# Substitutions in a minibinder against L-lactate permease

Target, L-lactate permease: MDKKLDVETIVDHIRNVKDVTLKPITDIVALKISKGPYDSGPENNITKAEQITAEYISENYSTLDEFREKLTILDGGLKGIETFAEMIYQSFISSDHLDFETVKNNISSKKDITLKTITDLVAYKISESSDDQGIDLNFISAQTFVAEYVSKNFRNREALGNKISKLGKDMKGLSAFADIIYNHFVHNNT

Starting design: SRRRRGRLENLSPAERERHAKLLAKVLNIQMRLARKSGEDLEKLFRMLRRVIKRQVRRGYADEEQLRKVVKELKDPKLKKFLEEVVEEVRQ

In silico complex, binder last:
Amino acid sequence: MDKKLDVETIVDHIRNVKDVTLKPITDIVALKISKGPYDSGPENNITKAEQITAEYISENYSTLDEFREKLTILDGGLKGIETFAEMIYQSFISSDHLDFETVKNNISSKKDITLKTITDLVAYKISESSDDQGIDLNFISAQTFVAEYVSKNFRNREALGNKISKLGKDMKGLSAFADIIYNHFVHNNT
Amino acid sequence: SRRRRGRLENLSPAERERHAKLLAKVLNIQMRLARKSGEDLEKLFRMLRRVIKRQVRRGYADEEQLRKVVKELKDPKLKKFLEEVVEEVRQ
């Protein structure tokens, strides 16, 4: 009875190139992800782009024909495809997601100075203990702990920021948060 | 004075046990989340191999210590990977 445009169906259309406009849109979204704070590597970026493109279309249109009509209104050619990809990407980044791979990559690429600073503080605490494993592994350990803790305990960047601010202003809050992470994984773990 | 606190020569037997368990925890977390996210395991293992071998050269690990780490690993593919690294370190 009810026709529904679901995410799985749209992902299938993208992956199997069943629609000449969905694949190019998705590829551009993946490119935009690769240049931003949510970069997770080429394969993960494509998978993420497929998902967020499908979610955007599913949320905003009842049928693929309705979506294609919108694309024609924007500009039926490449410019329309690029414009729509930007709309999808902007919708995604406005949610400020903190998944593990995104946090890990933002730390390693230094695209998030707050998370990088927290990671450096955790690594420093490891380096001053008998758990010191050398500079490279200390950083990898710290990055792993920060990404795991943040992705597990915070829904988005706003929630993370609120927590840090309640712990203290500026470096005081960052240092206190780093202590929480360090103690969670290193000190209090039997 | 306090530099390089975690070089194996500076660690008691009890400290070496904690040191190995921490590294195992890190590797187990990395593997669990890589499987969950669909991350390329070959790329992850290439990076880990390079970093672990560097730490061996710098005195933060050796064959014996890495065997302790292997014992604490939960994922069979991760165990196999680190066993290969141990054999490479032996040579």

Every structure and binding outcome here is computed, and none is measured.

## 1. V51M

Binder Val51, in helix 2, rests against target Asp136, Leu137 and Ile140. Versus the starting design, V51M is predicted to bind about equally well.

Met51 touches only Leu137. Binder Met47 leaves target Ile140, while binder Gln55 gains a hydrogen bond to the target's Gln133 backbone. These shifts may cancel, and the start remains the working design.

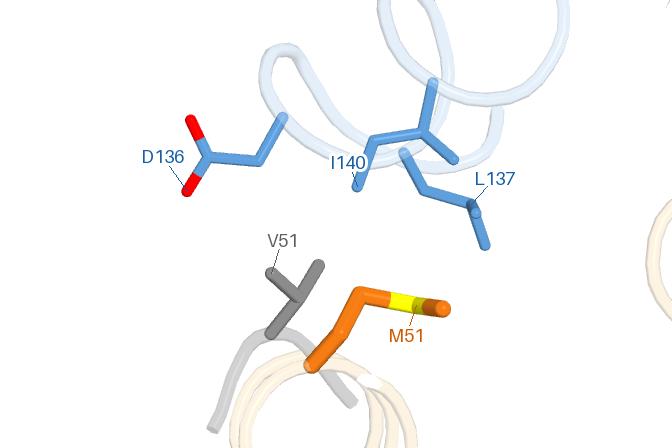
V51M, with the old side chain in gray, the new one in orange, and target Asp136, Leu137 and Ile140 in blue. These views use one predicted model apiece and draw its polar contacts as dashes; the text counts only contacts that most of the models share.

## 2. L11V + V51E + R54I

Binder Leu11, in a loop, touches target Ser130. In helix 2, Val51 meets target Asp136, Leu137 and Ile140, and Arg54 forms a salt bridge with Asp136. For this mutant, the predicted interface is weaker.

Val11 only grazes Ser130, Ile54 makes no lasting contact, and Glu51 keeps Ile140 but sits near the like-charged Asp136. Trading attraction for repulsion there probably hurts, though no substitution is isolated. All three are dropped.

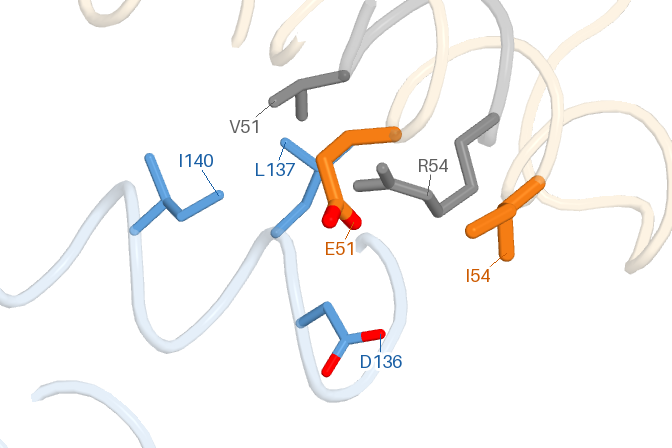
V51E + R54I beside target Asp136, Leu137 and Ile140.

## 3. R54Y + Y60S

Binder Arg54 pairs with target Asp136, and binder Tyr60, in a loop, lies against target Asp132, Gln133 and Gly134. Once R54Y + Y60S is introduced, the design becomes a weaker binder in the model.

No reliable pose emerges, so the new contacts are unknown. Losing the charge, the broad ring at position 60, or both could be responsible. The working design stands.

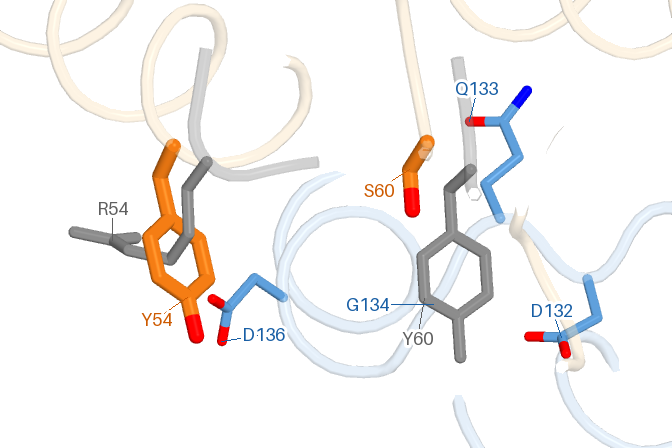
R54Y + Y60S with target Asp132, Gln133, Gly134 and Asp136.

## 4. H19R + Q55R

Binder His19, in helix 1, touches target Asp131 and Gln133, hydrogen-bonds to the target's Asp132 backbone, and bonds to Gln133 through its own backbone. Binder Gln55, in helix 2, meets target Gly134 and Leu137. Checked in silico, the pair looks like a large downgrade.

The binder's placement is uncertain. A long, charged arginine may fit poorly where compact histidine nestles into the target loop, but this mutant cannot separate the two substitutions. Neither is kept.

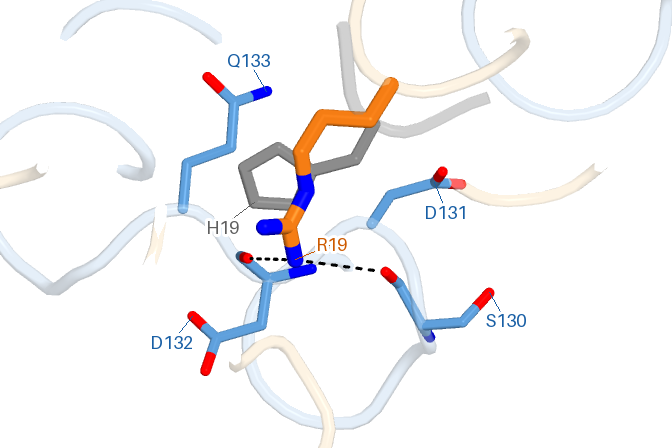
H19R next to target Ser130, Asp131, Asp132 and Gln133.

## 5. R5L + E15Y + K25Y

The binder's loop residue Arg5 touches target Ser129 and Ser130. In helix 1, Glu15 also touches Ser130, and Lys25 hydrogen-bonds to the target's Phe185 backbone. The computed call on this mutant is worse.

Without a dependable pose, contacts cannot explain the result. Two bulky rings replacing flexible, charged side chains are one possible cause. The mutant is set aside.

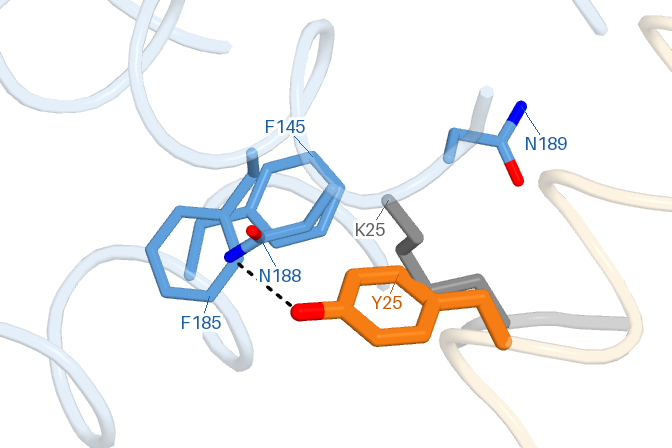
K25Y with target Phe145, Phe185, Asn188 and Asn189.

## 6. G6R + Q55R

Binder Gly6, in a loop, hydrogen-bonds through its backbone to target Asp132, while binder Gln55 sits against target Gly134 and Leu137. Versus the working design, the mutant is expected to bind about as well, and is not adopted.

Arg6 leans on Asp132, and Arg55 keeps Leu137 while hydrogen-bonding to target Gln133. Binder His19 gains a bond to the target's Ser130 backbone, but binder Arg5, Leu11 and Glu15 lose packing on target Ser129 or Ser130. Since Q55R is tolerated here, H19R becomes the likelier cause in mutant 4.

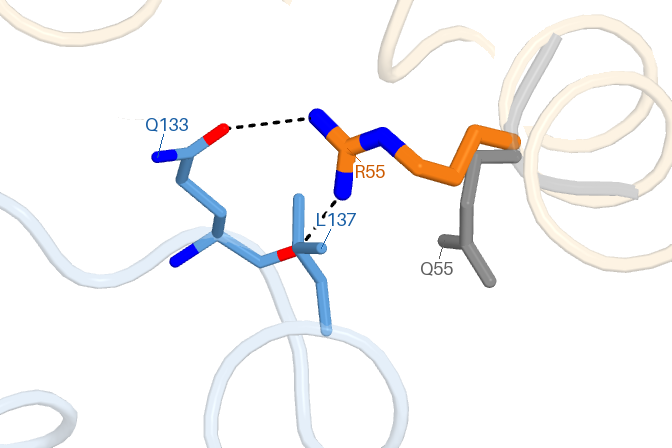
Q55R near target Gln133 and Leu137, with the old binder overlaid on the new pose.

## 7. G6K + H19Y + V51M

Binder Gly6 and His19 both hydrogen-bond to target Asp132, and binder Val51 covers target Asp136, Leu137 and Ile140. For this mutant, modelled binding is far weaker.

The pose is too uncertain to read. V51M alone is neutral and position 6 accepts a positive charge in mutant 6, so suspicion falls on H19Y. Tyrosine may be too large to reproduce histidine's hydrogen-bond geometry. Nothing carries forward.

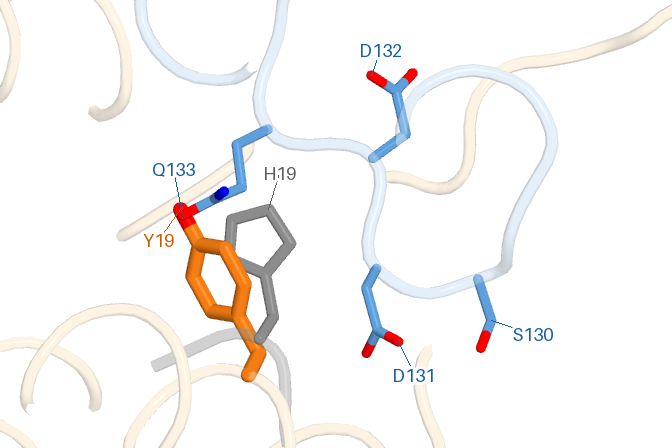
H19Y beside the target loop from Ser130 to Gln133.

## 8. R5L + K25E

Binder Arg5 lies along target Ser129 and Ser130, and binder Lys25 bonds to the target's Phe185 backbone. Once both substitutions are introduced, predicted binding is neither noticeably tighter nor weaker.

Leu5 retains Ser129, Glu25 merely brushes target Phe145 and Phe185, and binder Met47 leaves target Ile140. The Lys25 hydrogen bond seems dispensable, and the tyrosines now look more suspect than R5L in mutant 5. The working design is unchanged.

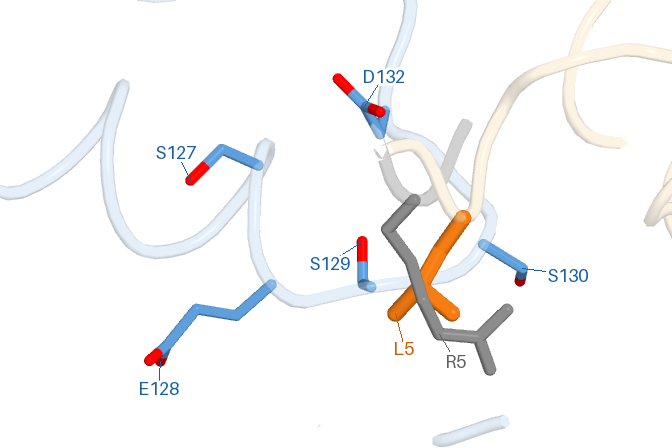
R5L with target Ser127, Glu128, Ser129, Ser130 and Asp132.

## 9. L11Y + L23E + I29Y

Binder Leu11 touches target Ser130. In helix 1, Leu23 meets target Leu137, and Ile29 sits among target Thr144, Phe145, Glu148 and Phe185. Checked in silico, the combination looks like a major downgrade and is discarded.

No trustworthy arrangement is found. Glu23 would put a charge against a hydrophobic side chain, and Tyr29 might crowd a well-surrounded site. Either is plausible, and Tyr11 may also contribute.

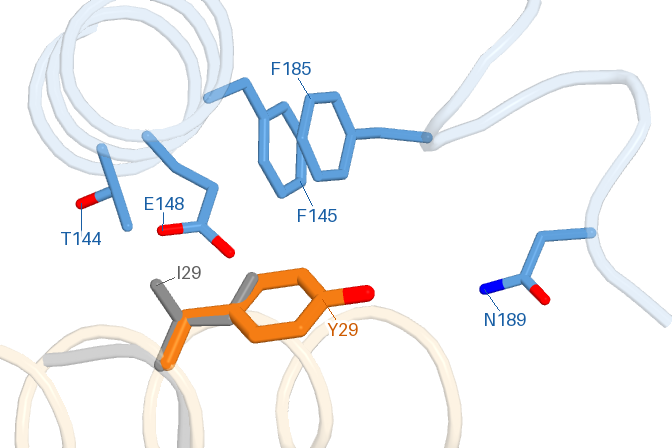
I29Y overlaid on the earlier design's pose, with target Thr144, Phe145, Glu148, Phe185 and Asn189.

## 10. L22E + Y60A

Binder Leu22, in helix 1, contacts target Asp131, Phe145 and Val186, while binder Tyr60 covers the target loop from Asp132 to Gly134. The predicted call on L22E + Y60A is worse.

The model settles on no clear pose. Glutamate seems ill suited to hydrophobic and acidic neighbours, and alanine removes the same ring lost in mutant 3. Their shares are unknown, and neither is retained.

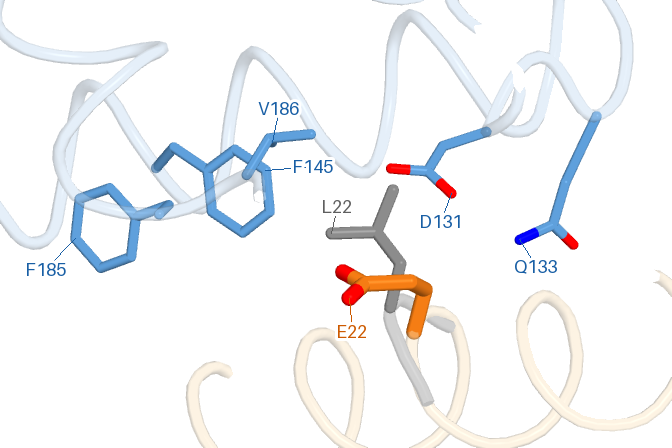
L22E among target Asp131, Gln133, Phe145, Phe185 and Val186.

## 11. Q55P + Y60N

Binder Gln55 touches target Gly134 and Leu137, and binder Tyr60 meets target Asp132, Gln133 and Gly134. Versus the working design, this pair is predicted to bind far worse, and is left behind.

The new contacts cannot be assigned reliably. Proline lacks a backbone amide hydrogen and may distort helix 2, perhaps compounding the loss of the Tyr60 ring.

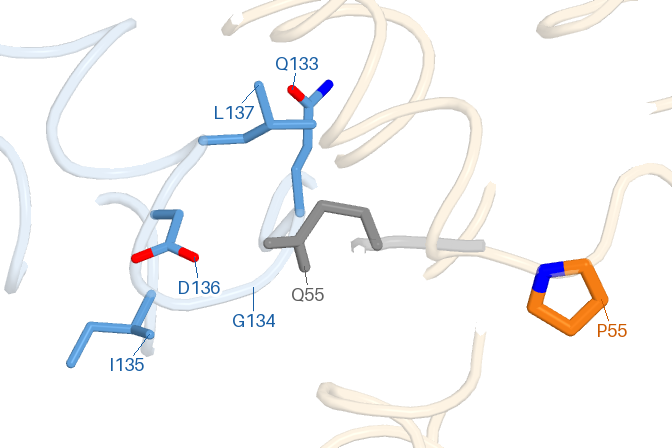
Q55P overlaid on the earlier design's pose, with target Gln133 through Leu137.

## 12. L33R + S37L

In binder helix 1, Leu33 rests on target Phe100, and Ser37 touches and hydrogen-bonds to target Glu101. For this mutant, the predicted interface is stronger, and it becomes the working design.

Arg33 keeps Phe100 while adding a salt bridge to target Glu148 and a hydrogen bond to target Ser151. Leu37 touches Glu101 without the hydrogen bond. Binder Ile29 now reaches Phe100, although binder Glu39 and Met47 lose target Lys104 and Ile140, respectively. Arginine's nonpolar stem and charged tip plausibly suit this mixed surface, but the gain belongs to the pair.

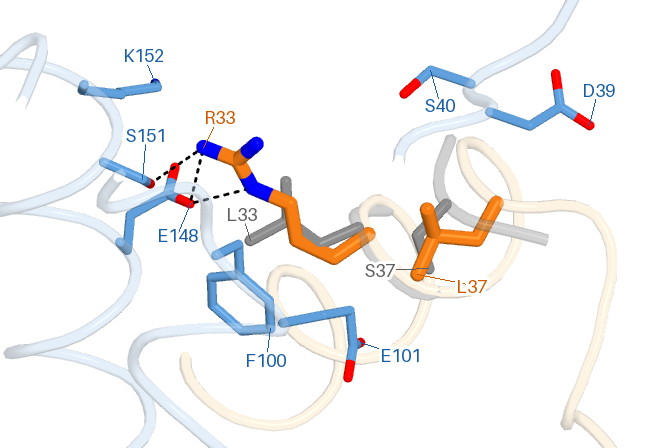
L33R + S37L near target Phe100, Glu101, Glu148 and Ser151, with the old binder overlaid on the new pose.

## 13. Q55M

Binder Gln55 holds its polar side chain against target Gly134 and Leu137. Once Q55M is introduced, the design becomes a tighter binder in the prediction, and the substitution is kept.

Met55 lies against Leu137. Binder Arg18 loses a hydrogen bond to target Ser130, and binder Gln30 and Val51 lose packing on target Thr144 and Asp136, respectively. The contacts alone do not explain the gain. Methionine may be a better hydrophobic partner for Leu137 than glutamine or arginine, while supporting the helix as proline cannot.

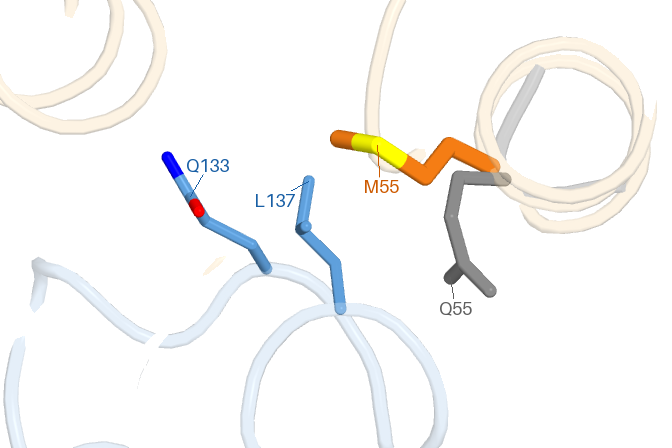
Q55M near target Gln133 and Leu137, with the old binder overlaid on the new pose.

## 14. L22F + R33L + R54K

Binder Leu22 touches target Asp131 and Phe145, binder Arg33 engages target Phe100, Glu148 and Ser151, and binder Arg54 pairs with target Asp136. Checked in silico, the mutant looks like a downgrade and is not kept.

Phe22 additionally reaches target Ile126 and Gln133, and Lys54 preserves the salt bridge, but Leu33 retains only Phe100. Among other shifts, binder Val26 and Ile29 lose target Thr144 and Phe100, respectively. The missing polar contacts of Arg33 are a likely cause, consistent with mutant 12, though the bulkier Phe22 could also unsettle helix 1.

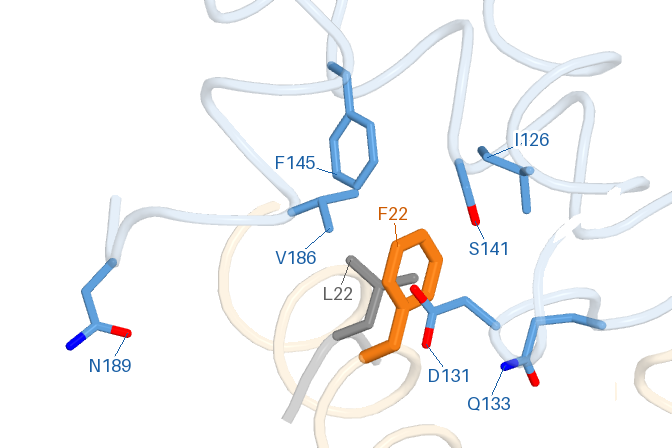
L22F among target Ile126, Asp131, Gln133, Phe145 and Val186.

## 15. E15R + R18A + Q30R

In binder helix 1, Glu15 touches target Ser130, Arg18 forms a salt bridge with target Asp131, and Gln30 hydrogen-bonds to target Thr144. The computed call is better, and all three substitutions carry forward.

Arg15 takes over the Asp131 salt bridge and hydrogen-bonds to Ser130, while Ala18 has no stable contact. Arg30 lies against target Phe100 and Thr144, despite the nearby positive charge of target Lys104. Binder Glu39 regains Lys104, binder Met47 regains target Ile140, and binder His19 shifts a hydrogen bond from the target's Asp132 backbone to that of Ser130. Reversing a negative charge beside the acidic loop may help, as may the added packing, but neither is isolated.

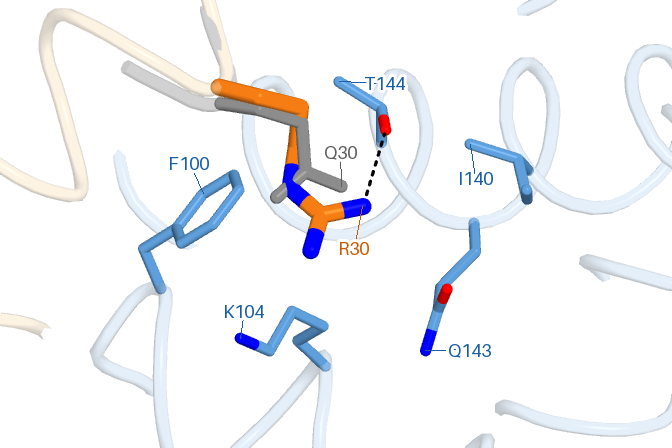
Q30R with target Phe100, Lys104, Ile140, Gln143 and Thr144.

## The resulting design and what the target favors

Mutant 15 is the best design overall. It carries E15R + R18A + Q30R + L33R + S37L + Q55M and is predicted to bind far better than the start, with a confidently modelled interface.

Final design: SRRRRGRLENLSPARREAHAKLLAKVLNIRMRRARKLGEDLEKLFRMLRRVIKRMVRRGYADEEQLRKVVKELKDPKLKKFLEEVVEEVRQ

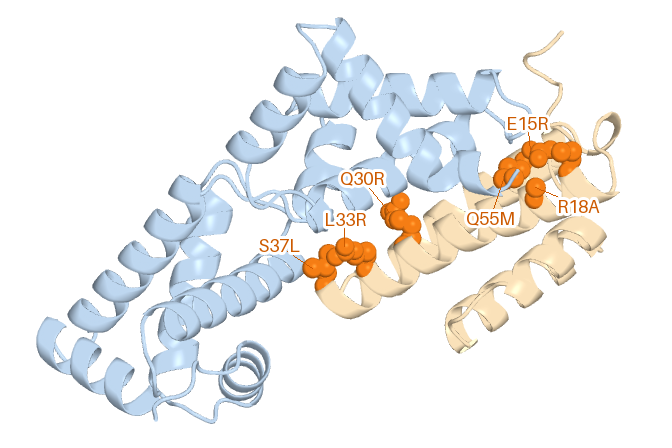
The final complex, with the target in pale blue, the binder in pale orange and side chains that differ from the start as orange spheres.

The predictions favor a hydrophobic centre. Binder Leu22, Val26 and Ile29 surround target Phe145, while binder Leu23, Met47, Val51 and Met55 cover target Leu137 and Ile140. Only Met55 has its benefit shown by a single substitution.

Around that centre, they favor positive side chains facing the target's acids: binder Arg15 at Asp131, Arg54 at Asp136, and Arg32 and Arg33 at Glu148. The long stems of binder Arg30 and Arg33 also cover target Phe100. Binder His19 and Tyr60 appear worth preserving against the target loop around Gln133, since every mutant replacing either fares worse, though always alongside other substitutions. Binder positions 5, 6 and 25 tolerate some change.

The predictions disfavor designs with acids at binder positions 22, 23 or 51, larger side chains at 19 or 29, small ones at 60, or proline at 55. Each of these cautions is inferred from combined substitutions.